# Reviewing a minibinder against a MarR family regulator

The target was a DNA-binding MarR family transcriptional regulator from Actinomycetes: MTRRAPQSTNPGRPDASSEGKLPADLAHAEALRTAVGTFVRQVRSRDTMPLGQAAVLGHLARAGNLPITALAELEGVRHQSMARTVALLVEQGLVATSVDERDRRRVSVGLLGEGARRLGEERWQRANAIATATATALTAEERALAERIPEILGKIGGSIA

The starting design was an 84-residue minibinder: DDVEIIKVKAKAKDELEMLKKIFEIANEIMIKYPGKNVKAKIDINGDEFEIIKKKDGSFELKTKNPKKRFIQFIFFLYFVLFFY

Folding the sequences together gives this model.
Amino acid sequence: MTRRAPQSTNPGRPDASSEGKLPADLAHAEALRTAVGTFVRQVRSRDTMPLGQAAVLGHLARAGNLPITALAELEGVRHQSMARTVALLVEQGLVATSVDERDRRRVSVGLLGEGARRLGEERWQRANAIATATATALTAEERALAERIPEILGKIGGSIA
Amino acid sequence: DDVEIIKVKAKAKDELEMLKKIFEIANEIMIKYPGKNVKAKIDINGDEFEIIKKKDGSFELKTKNPKKRFIQFIFFLYFVLFFY
């Protein structure tokens, strides 16, 4: 993600007309962006399923059956790459494919019961890890602050819109 | 507005098991109702929760009990950061 440099970082004239807090506010915003990215990567490091495979299961759970072309578009990959991922999921018994009787080039993918179970298990393991870490790493004061994050993000988002 | 209304009652021995059951219910809703709006009213040990699933697959968990905001926060954090 590319971020624009702050508009008031001119060293020659940061004086009386500057907002005073813009460089510190931008440093805090950059630190937040970095912390969120690190947090997401750390949680995903506990995954037992490759991210591309988990993503396919997620798309099928949300939308129902989807053709390989739609899955490829959703993941931003070439059709051949998605076809390989789907083949691996079929081998694991997690999804099934079917061919349209009217157009054999159209391959539709559907989530099987074991695929649904595995997706739910993966989701719970992530949630459990986050809940456990939150309970052990935060003070009561920090936990109370964290619990307000959804409200705060809603407030910021409402101001932008 | 076509909204599926679901009612679930369950028991849990502690807060972590309560969170687990809420996640299990959310996953069942997602798989059973792809592309549908769903509202699930959930009672666990007398504590009321509401899961709201939208057609796009996004989820929200609501509770009126301030002592269960931790569960609401974990649910929010997961569904915002990992599957949107």

The binder's first helix lay against target Ala61, Arg62, Arg123 and Trp124. Its second helix and aromatic tail covered a largely hydrophobic surface that included target Phe39, Val40, Ile130 and Pro150, with target Arg126 alongside. All structures and effects reported here came from computational prediction, and none was measured.

## 1. Positions 27, 31 and 57

The first variant changed binder asparagine 27 to tyrosine, isoleucine 31 to methionine and glycine 57 to asparagine. On the target, Asn27 had touched Gly120 and hydrogen-bonded to Arg123, Ile31 had met Ala61 and Ala116, and Gly57 had grazed Arg62. In terms of predicted binding, this was a large step backward. The binder could not be placed reliably, and no single swap could be blamed.

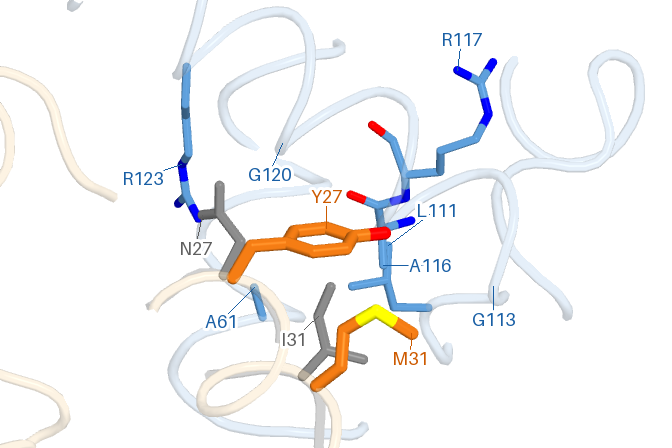
Binder asparagine 27 to tyrosine and isoleucine 31 to methionine near target Ala61, Ala116 and Arg123, with old side chains gray, new ones orange and target residues blue. Only one of the repeated predictions is pictured each time, with dashes for its possible hydrogen bonds; only those that persist from model to model count as bonds in the text.

## 2. Positions 31, 34 and 70

This variant swapped isoleucine 31 to arginine, proline 34 to alanine and phenylalanine 70 to tryptophan. Ile31 had touched target Ala61 and Ala116, Pro34 target Ala63 and Gly64, and Phe70 target Ala131, Thr134 and Arg143. Binding dropped, per the model. Arg31 kept only target Ala116, Ala34 made glancing contacts, and Trp70 retained just a backbone hydrogen bond to target Glu147. Thinner packing may have been responsible.

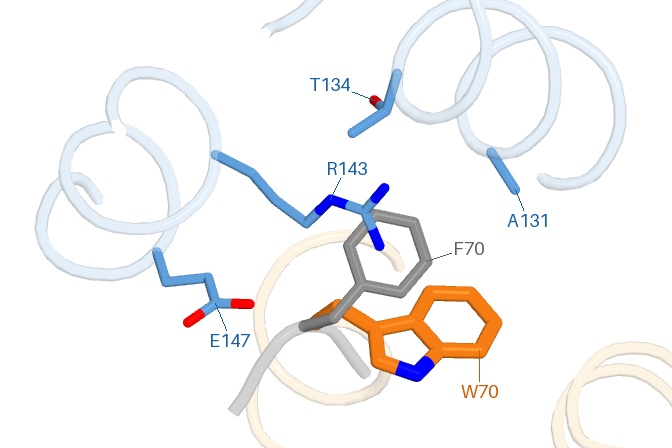
Binder phenylalanine 70 to tryptophan, with target Ala131, Thr134, Arg143 and Glu147.

## 3. Positions 57, 70 and 74

The swaps were glycine 57 to isoleucine, phenylalanine 70 to tyrosine and isoleucine 74 to leucine. Gly57 had brushed target Arg62, while Phe70 and Ile74 had shared target Ala131, with Ile74 also reaching target Ile130. In this binder, the combination sharply reduced predicted binding. No dependable complex emerged, so contacts could not explain the loss.

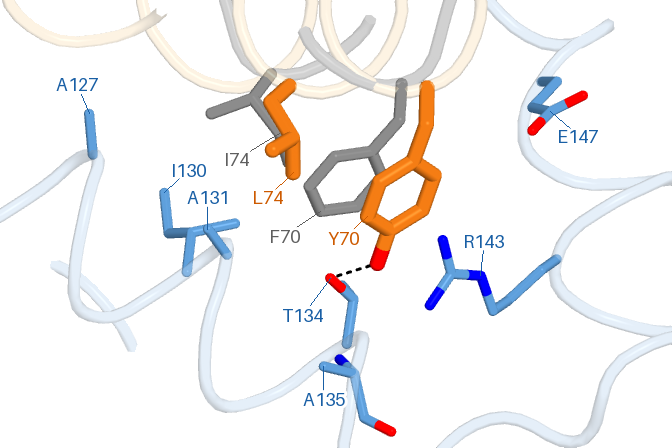
Binder phenylalanine 70 to tyrosine and isoleucine 74 to leucine, with target Ile130, Ala131 and Thr134.

## 4. Positions 27, 30 and 77

Next came asparagine 27 to threonine, methionine 30 to isoleucine and leucine 77 to lysine. Asn27 and Met30 had both contacted target Arg123, and Leu77 had rested on target Phe39. Modeling suggested that the binder lost much of its affinity, and its placement became uncertain. A charge facing an aromatic patch could have hurt, as could two beta-branched residues in a helix.

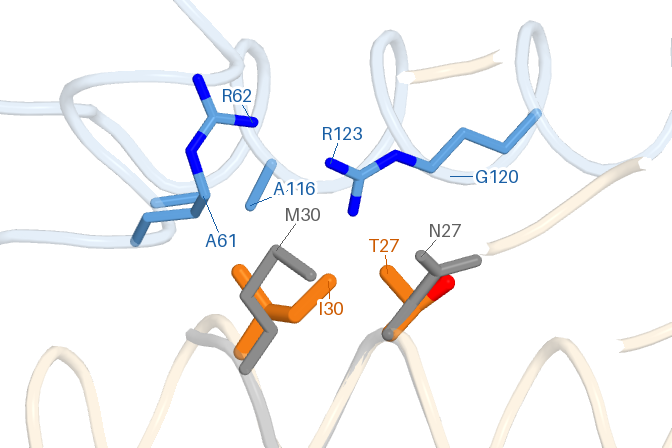
Binder methionine 30 to isoleucine and asparagine 27 to threonine, laid onto the earlier design's pose near target Ala61, Arg62 and Arg123.

## 5. Position 20

A single swap took lysine 20 to methionine, where the first helix leaned on target Trp124. For computed binding, it was a step back from the working design. Met20 kept that contact and added target Ala127 and Asn128, but binder Leu16 and Leu19 came off the tryptophan. The new packing may have shifted the helix at its neighbors' expense.

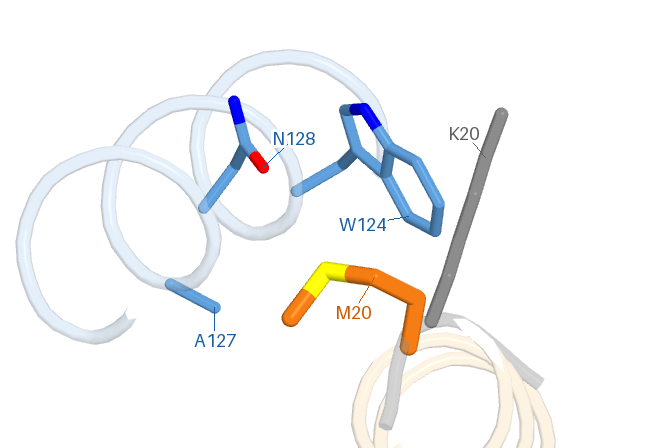
Binder lysine 20 to methionine, with target Trp124, Ala127 and Asn128.

## 6. Position 73

This variant changed phenylalanine 73 to valine. The ring had covered target Ala146, Glu147, Ile149 and Pro150. Binding fell in the model. Val73 reached only target Glu147 and Pro150, and binder Leu77 and Leu81 lost target Phe39 and Val40, respectively. Valine was probably too small to seat the second helix as well.

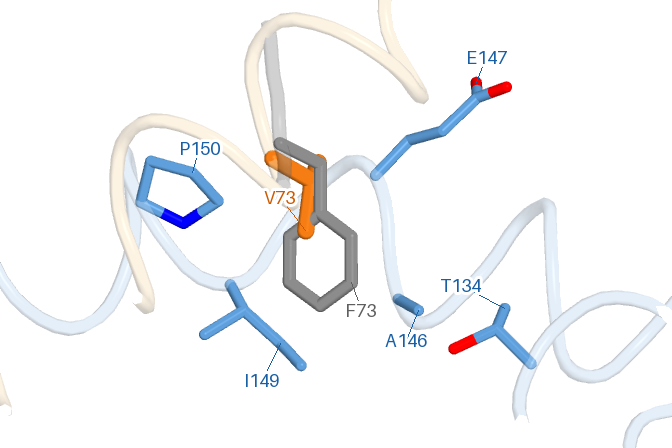
Binder phenylalanine 73 to valine, with target Ala146, Glu147, Ile149 and Pro150.

## 7. Position 27

Asparagine 27 to valine replaced the residue that touched target Gly120 and hydrogen-bonded to target Arg123. This swap alone greatly reduced predicted binding, leaving no trustworthy pose. Valine branches close to the backbone, which may have suited this helical position poorly, and it cannot replace the amide's hydrogen bond.

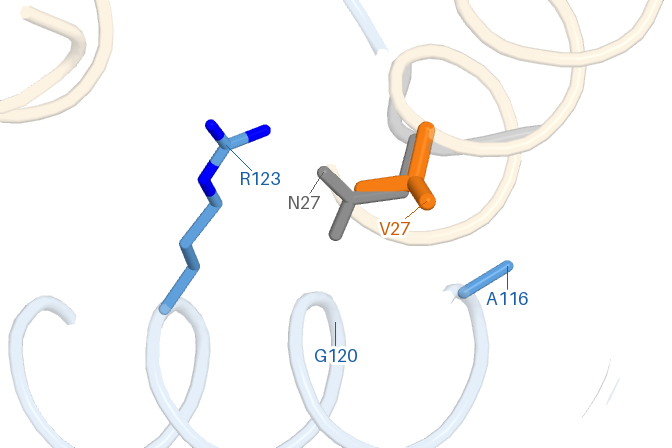
Binder asparagine 27 to valine, with target Ala116, Gly120 and Arg123.

## 8. Positions 11, 27 and 78

The swaps were lysine 11 to glutamate, asparagine 27 to leucine and tyrosine 78 to aspartate. Lys11 had no lasting target contact, Asn27 had bonded to target Arg123, and Tyr78 had lain against target Arg123 and Arg126. Modeling suggested that the binder retained its affinity, and the swaps were not kept. Leu27 touched target Leu119 and Gly120, while Asp78 formed salt bridges with both arginines and a hydrogen bond to the backbone of target Ala127. These gains may have offset the lost amide and ring.

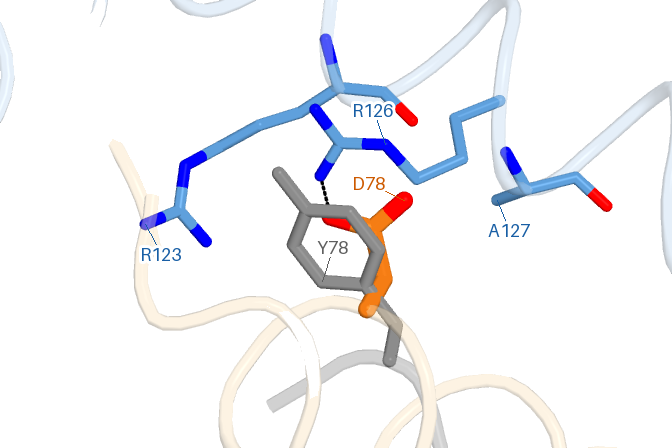
Binder tyrosine 78 to aspartate, with target Arg123, Arg126 and Ala127.

## 9. Position 20

Lysine 20 to arginine altered a side chain resting on target Trp124. In predicted binding, it was neither a gain nor a loss, so the starting sequence remained the working design. Arg20 made the same contact, presumably because both residues offer a long stem with a positive tip.

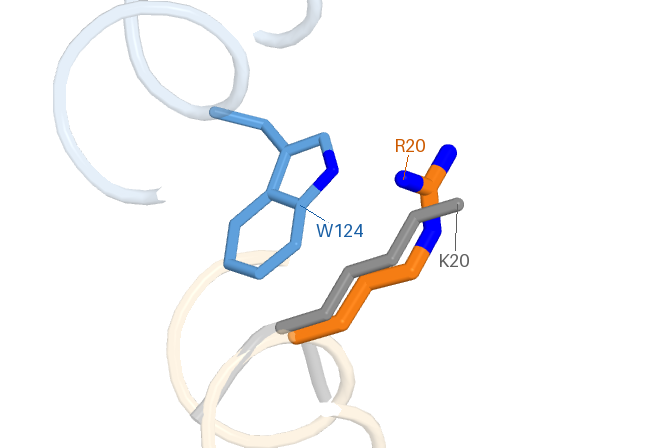
Binder lysine 20 to arginine, with target Trp124.

## 10. Position 30

This variant swapped methionine 30 to glutamate. Met30 had sat against target Ala61, Arg62 and Arg123. Binding rose sharply, per the model, and the variant became the working design. Glu30 still touched target Ala61 and Arg62 and now formed a salt bridge with target Arg123. It likely supplied a countercharge to this basic patch while being long enough to preserve the packing.

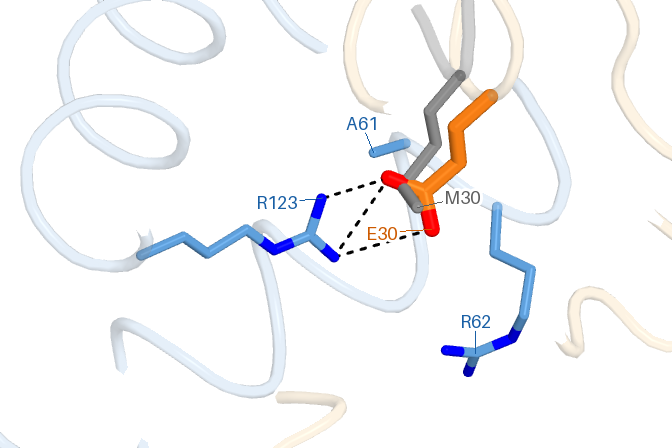
Binder methionine 30 to glutamate, with target Ala61, Arg62 and Arg123.

## 11. Position 20

With binder Glu30 in place, lysine 20 to arginine was repeated at the contact with target Trp124. It did not appreciably alter predicted binding and was not carried forward. Arg20 stayed on the tryptophan, and a new hydrogen bond from binder Tyr84 to target Arg44 brought no evident benefit.

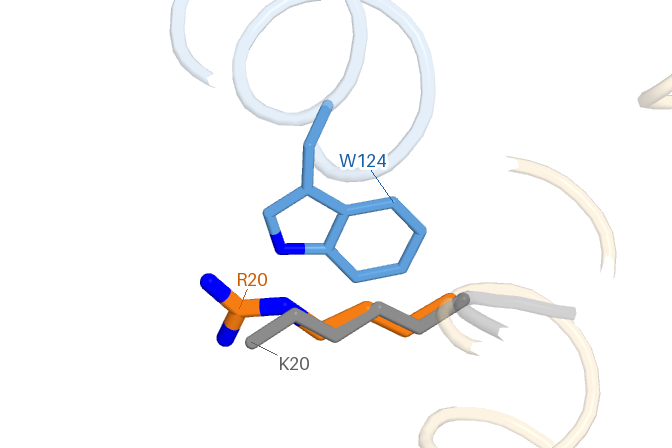
Binder lysine 20 to arginine, beside target Trp124.

## 12. Position 80

Valine 80 to leucine changed a second-helix residue with no consistent target contact. Modeling suggested that the binder gained affinity, and the swap joined the working design. Leu80 made no steady contact either. Elsewhere, binder Tyr78 gained target Ala127, and binder Phe70 lost its backbone hydrogen bond to target Glu147. The contacts did not explain the gain, though leucine's greater preference for helices may have helped.

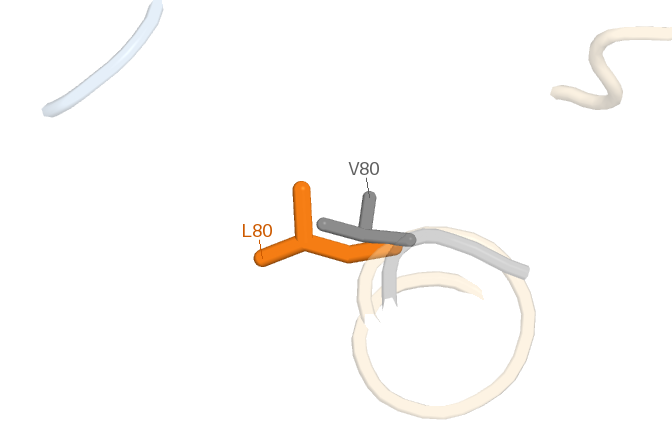
Binder valine 80 to leucine, with no target residue near enough to be drawn.

## 13. Position 78

Tyrosine 78 to aspartate was now tried alone, replacing a ring that touched target Arg123, Arg126 and Ala127. In terms of predicted binding, it was a large step backward from the working design. Asp78 again formed salt bridges with both arginines, but binder Tyr84 lost target Ala54 and Ala55. With binder Glu30 already pairing with target Arg123, a second acid may no longer have repaid the loss of the ring. Variant 8 had lacked that glutamate, though it also differed elsewhere.

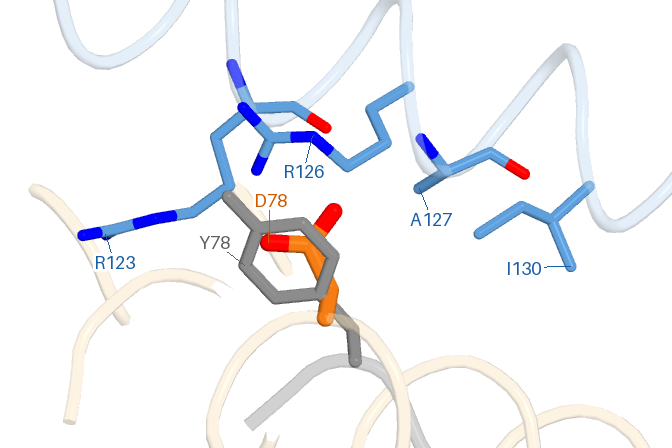
Binder tyrosine 78 to aspartate, with target Arg123, Arg126, Ala127 and Ile130.

## 14. Positions 20, 45 and 83

This variant combined lysine 20 to arginine, asparagine 45 to aspartate and phenylalanine 83 to glycine. Lys20 had touched target Trp124, Asn45 had no regular target partner, and Phe83 had held target Arg62 through packing and a backbone hydrogen bond. Binding held steady, per the model, and the working design stood. Arg20 kept its contact, Asp45 gained none, and Gly83 preserved the backbone bond, suggesting that the ring contributed little.

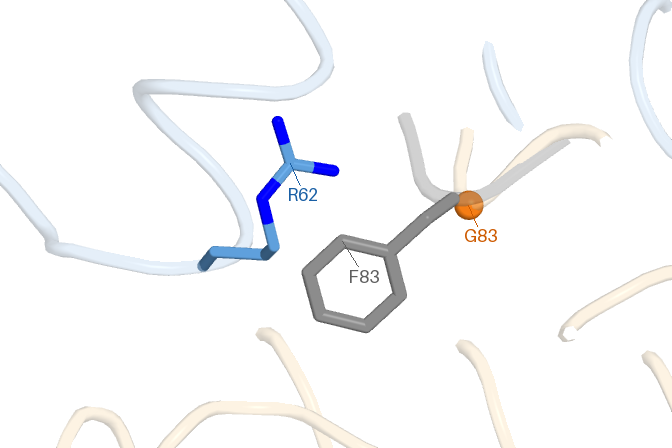
Binder phenylalanine 83 to glycine, with target Arg62.

## 15. Positions 19, 30 and 81

The swaps were leucine 19 to valine, glutamate 30 to glutamine and leucine 81 to isoleucine. Leu19 had touched target Trp124, Glu30 had paired with target Arg123, and Leu81 had covered target Phe39 and Val40. Together, the swaps greatly reduced expected binding. Val19 and Ile81 kept their partners, the latter adding target Val43, while Gln30 offered a hydrogen bond in place of the salt bridge. Given variant 10, the lost charge was a plausible cause, but two new beta-branched helix residues could also have mattered.

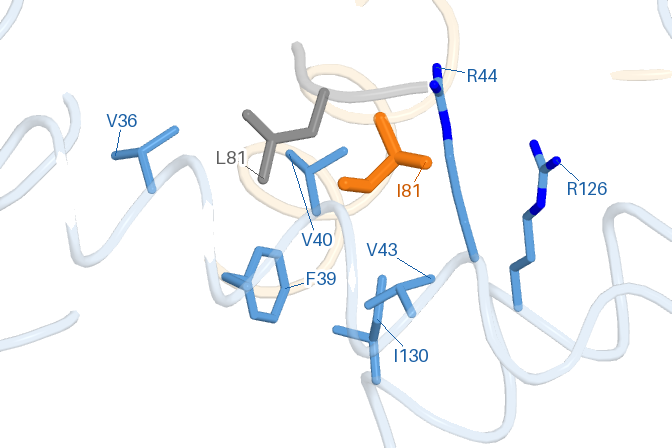
Binder leucine 81 to isoleucine, with target Phe39, Val40 and Val43.

## 16. Position 20

Lysine 20 to arginine, facing target Trp124, was tried alone on the design carrying Glu30 and Leu80. Modeling indicated that affinity was retained, and lysine stayed. Arg20 again lay on the tryptophan, consistent with the two residues being interchangeable here.

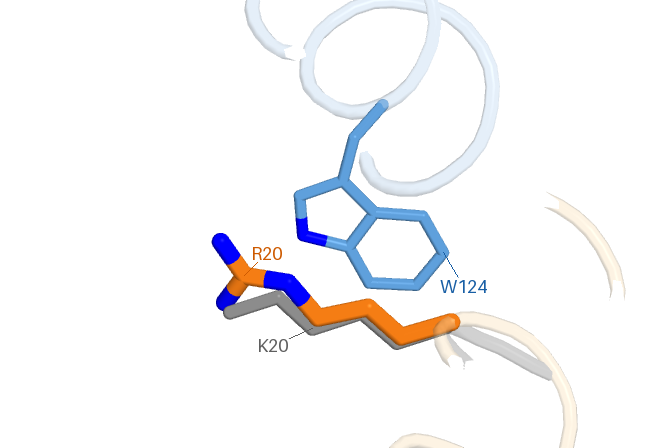
Binder lysine 20 to arginine, next to target Trp124.

## 17. Positions 29, 70 and 76

This variant changed isoleucine 29 to valine, phenylalanine 70 to tryptophan and phenylalanine 76 to asparagine. Ile29 had no stable target contact, Phe70 had met target Ala131, Thr134 and Arg143, and Phe76 had covered target Pro150 and Leu153. For predicted binding, this was an improvement over the working design, and all three swaps were kept.

Val29 stayed off the target, Trp70 only skimmed it, and Asn76 retained target Pro150. Binder Phe73 regained that proline, while binder Leu80 now reached both it and target Leu153. A smaller residue 76 may have let its neighbors settle closer, although no swap was tested alone.

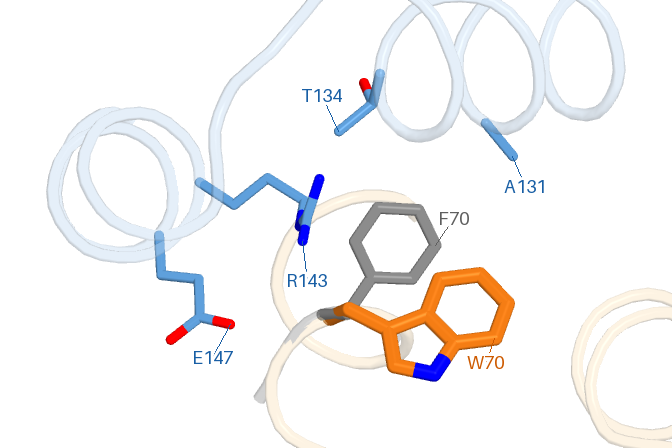
Binder phenylalanine 70 to tryptophan, near target Ala131, Thr134, Arg143 and Glu147.

## 18. Position 73

Phenylalanine 73 to tyrosine added a hydroxyl to the ring lying on target Ala146, Glu147 and Pro150. Binding stayed about level in the model, and the swap was not adopted. Tyr73 kept those contacts and hydrogen-bonded to target Thr134. The ring probably mattered most, with the new bond perhaps only replacing one to water.

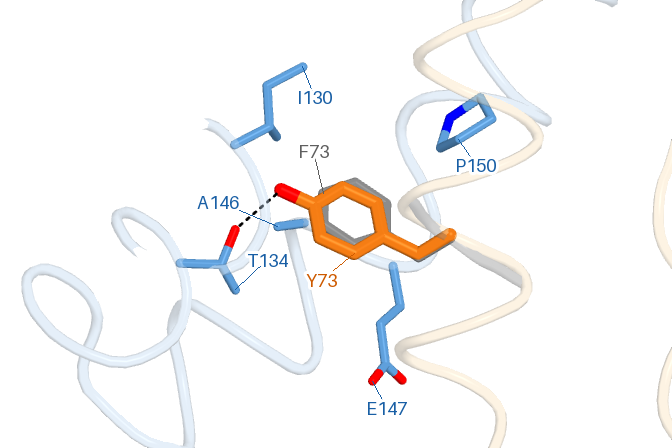
Binder phenylalanine 73 to tyrosine, with target Thr134, Ala146, Glu147 and Pro150.

## The resulting design

The best design overall was variant 17: DDVEIIKVKAKAKDELEMLKKIFEIANEVEIKYPGKNVKAKIDINGDEFEIIKKKDGSFELKTKNPKKRWIQFIFNLYFLLFFY

It carried methionine 30 to glutamate, valine 80 to leucine, isoleucine 29 to valine, phenylalanine 70 to tryptophan and phenylalanine 76 to asparagine. Its predicted binding was far better than the starting design's, and its interface was modeled with confidence.

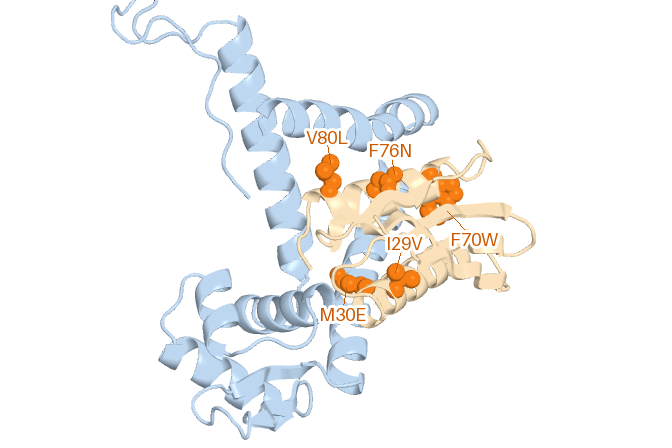
The final complex, with the target pale blue, the binder pale orange and side chains that differ from the start as orange spheres.

## What the predictions favored

The clearest preference was for glutamate at binder position 30, which ended up in salt bridges with target Arg62 and Arg123. The predictions also favored an aromatic ring at position 73, against target Pro150, and tyrosine over aspartate at 78 once Glu30 was present. Leucine outperformed valine at 80, and either lysine or arginine suited position 20.

Hydrophobic contacts carried much of the remaining interface, although most were not tested singly. Binder Leu16, Leu19 and Phe23 gathered around target Trp124, binder Ile74 met target Ile130 and Ala131, and binder Leu77, Leu81 and Phe82 covered target Phe39, Val40 and Val43. The binder's phenylalanines at 70, 76 and 83 were replaceable in certain combinations.

Asparagine was the safest choice at binder position 27, where valine was strongly disfavored and leucine was tolerated alongside other swaps. The predictions also argued against methionine at 20, valine at 73 and probably a neutral residue at 30. New contacts, even salt bridges, did not reliably improve predicted binding, so each swap was best judged by what it did across the whole interface.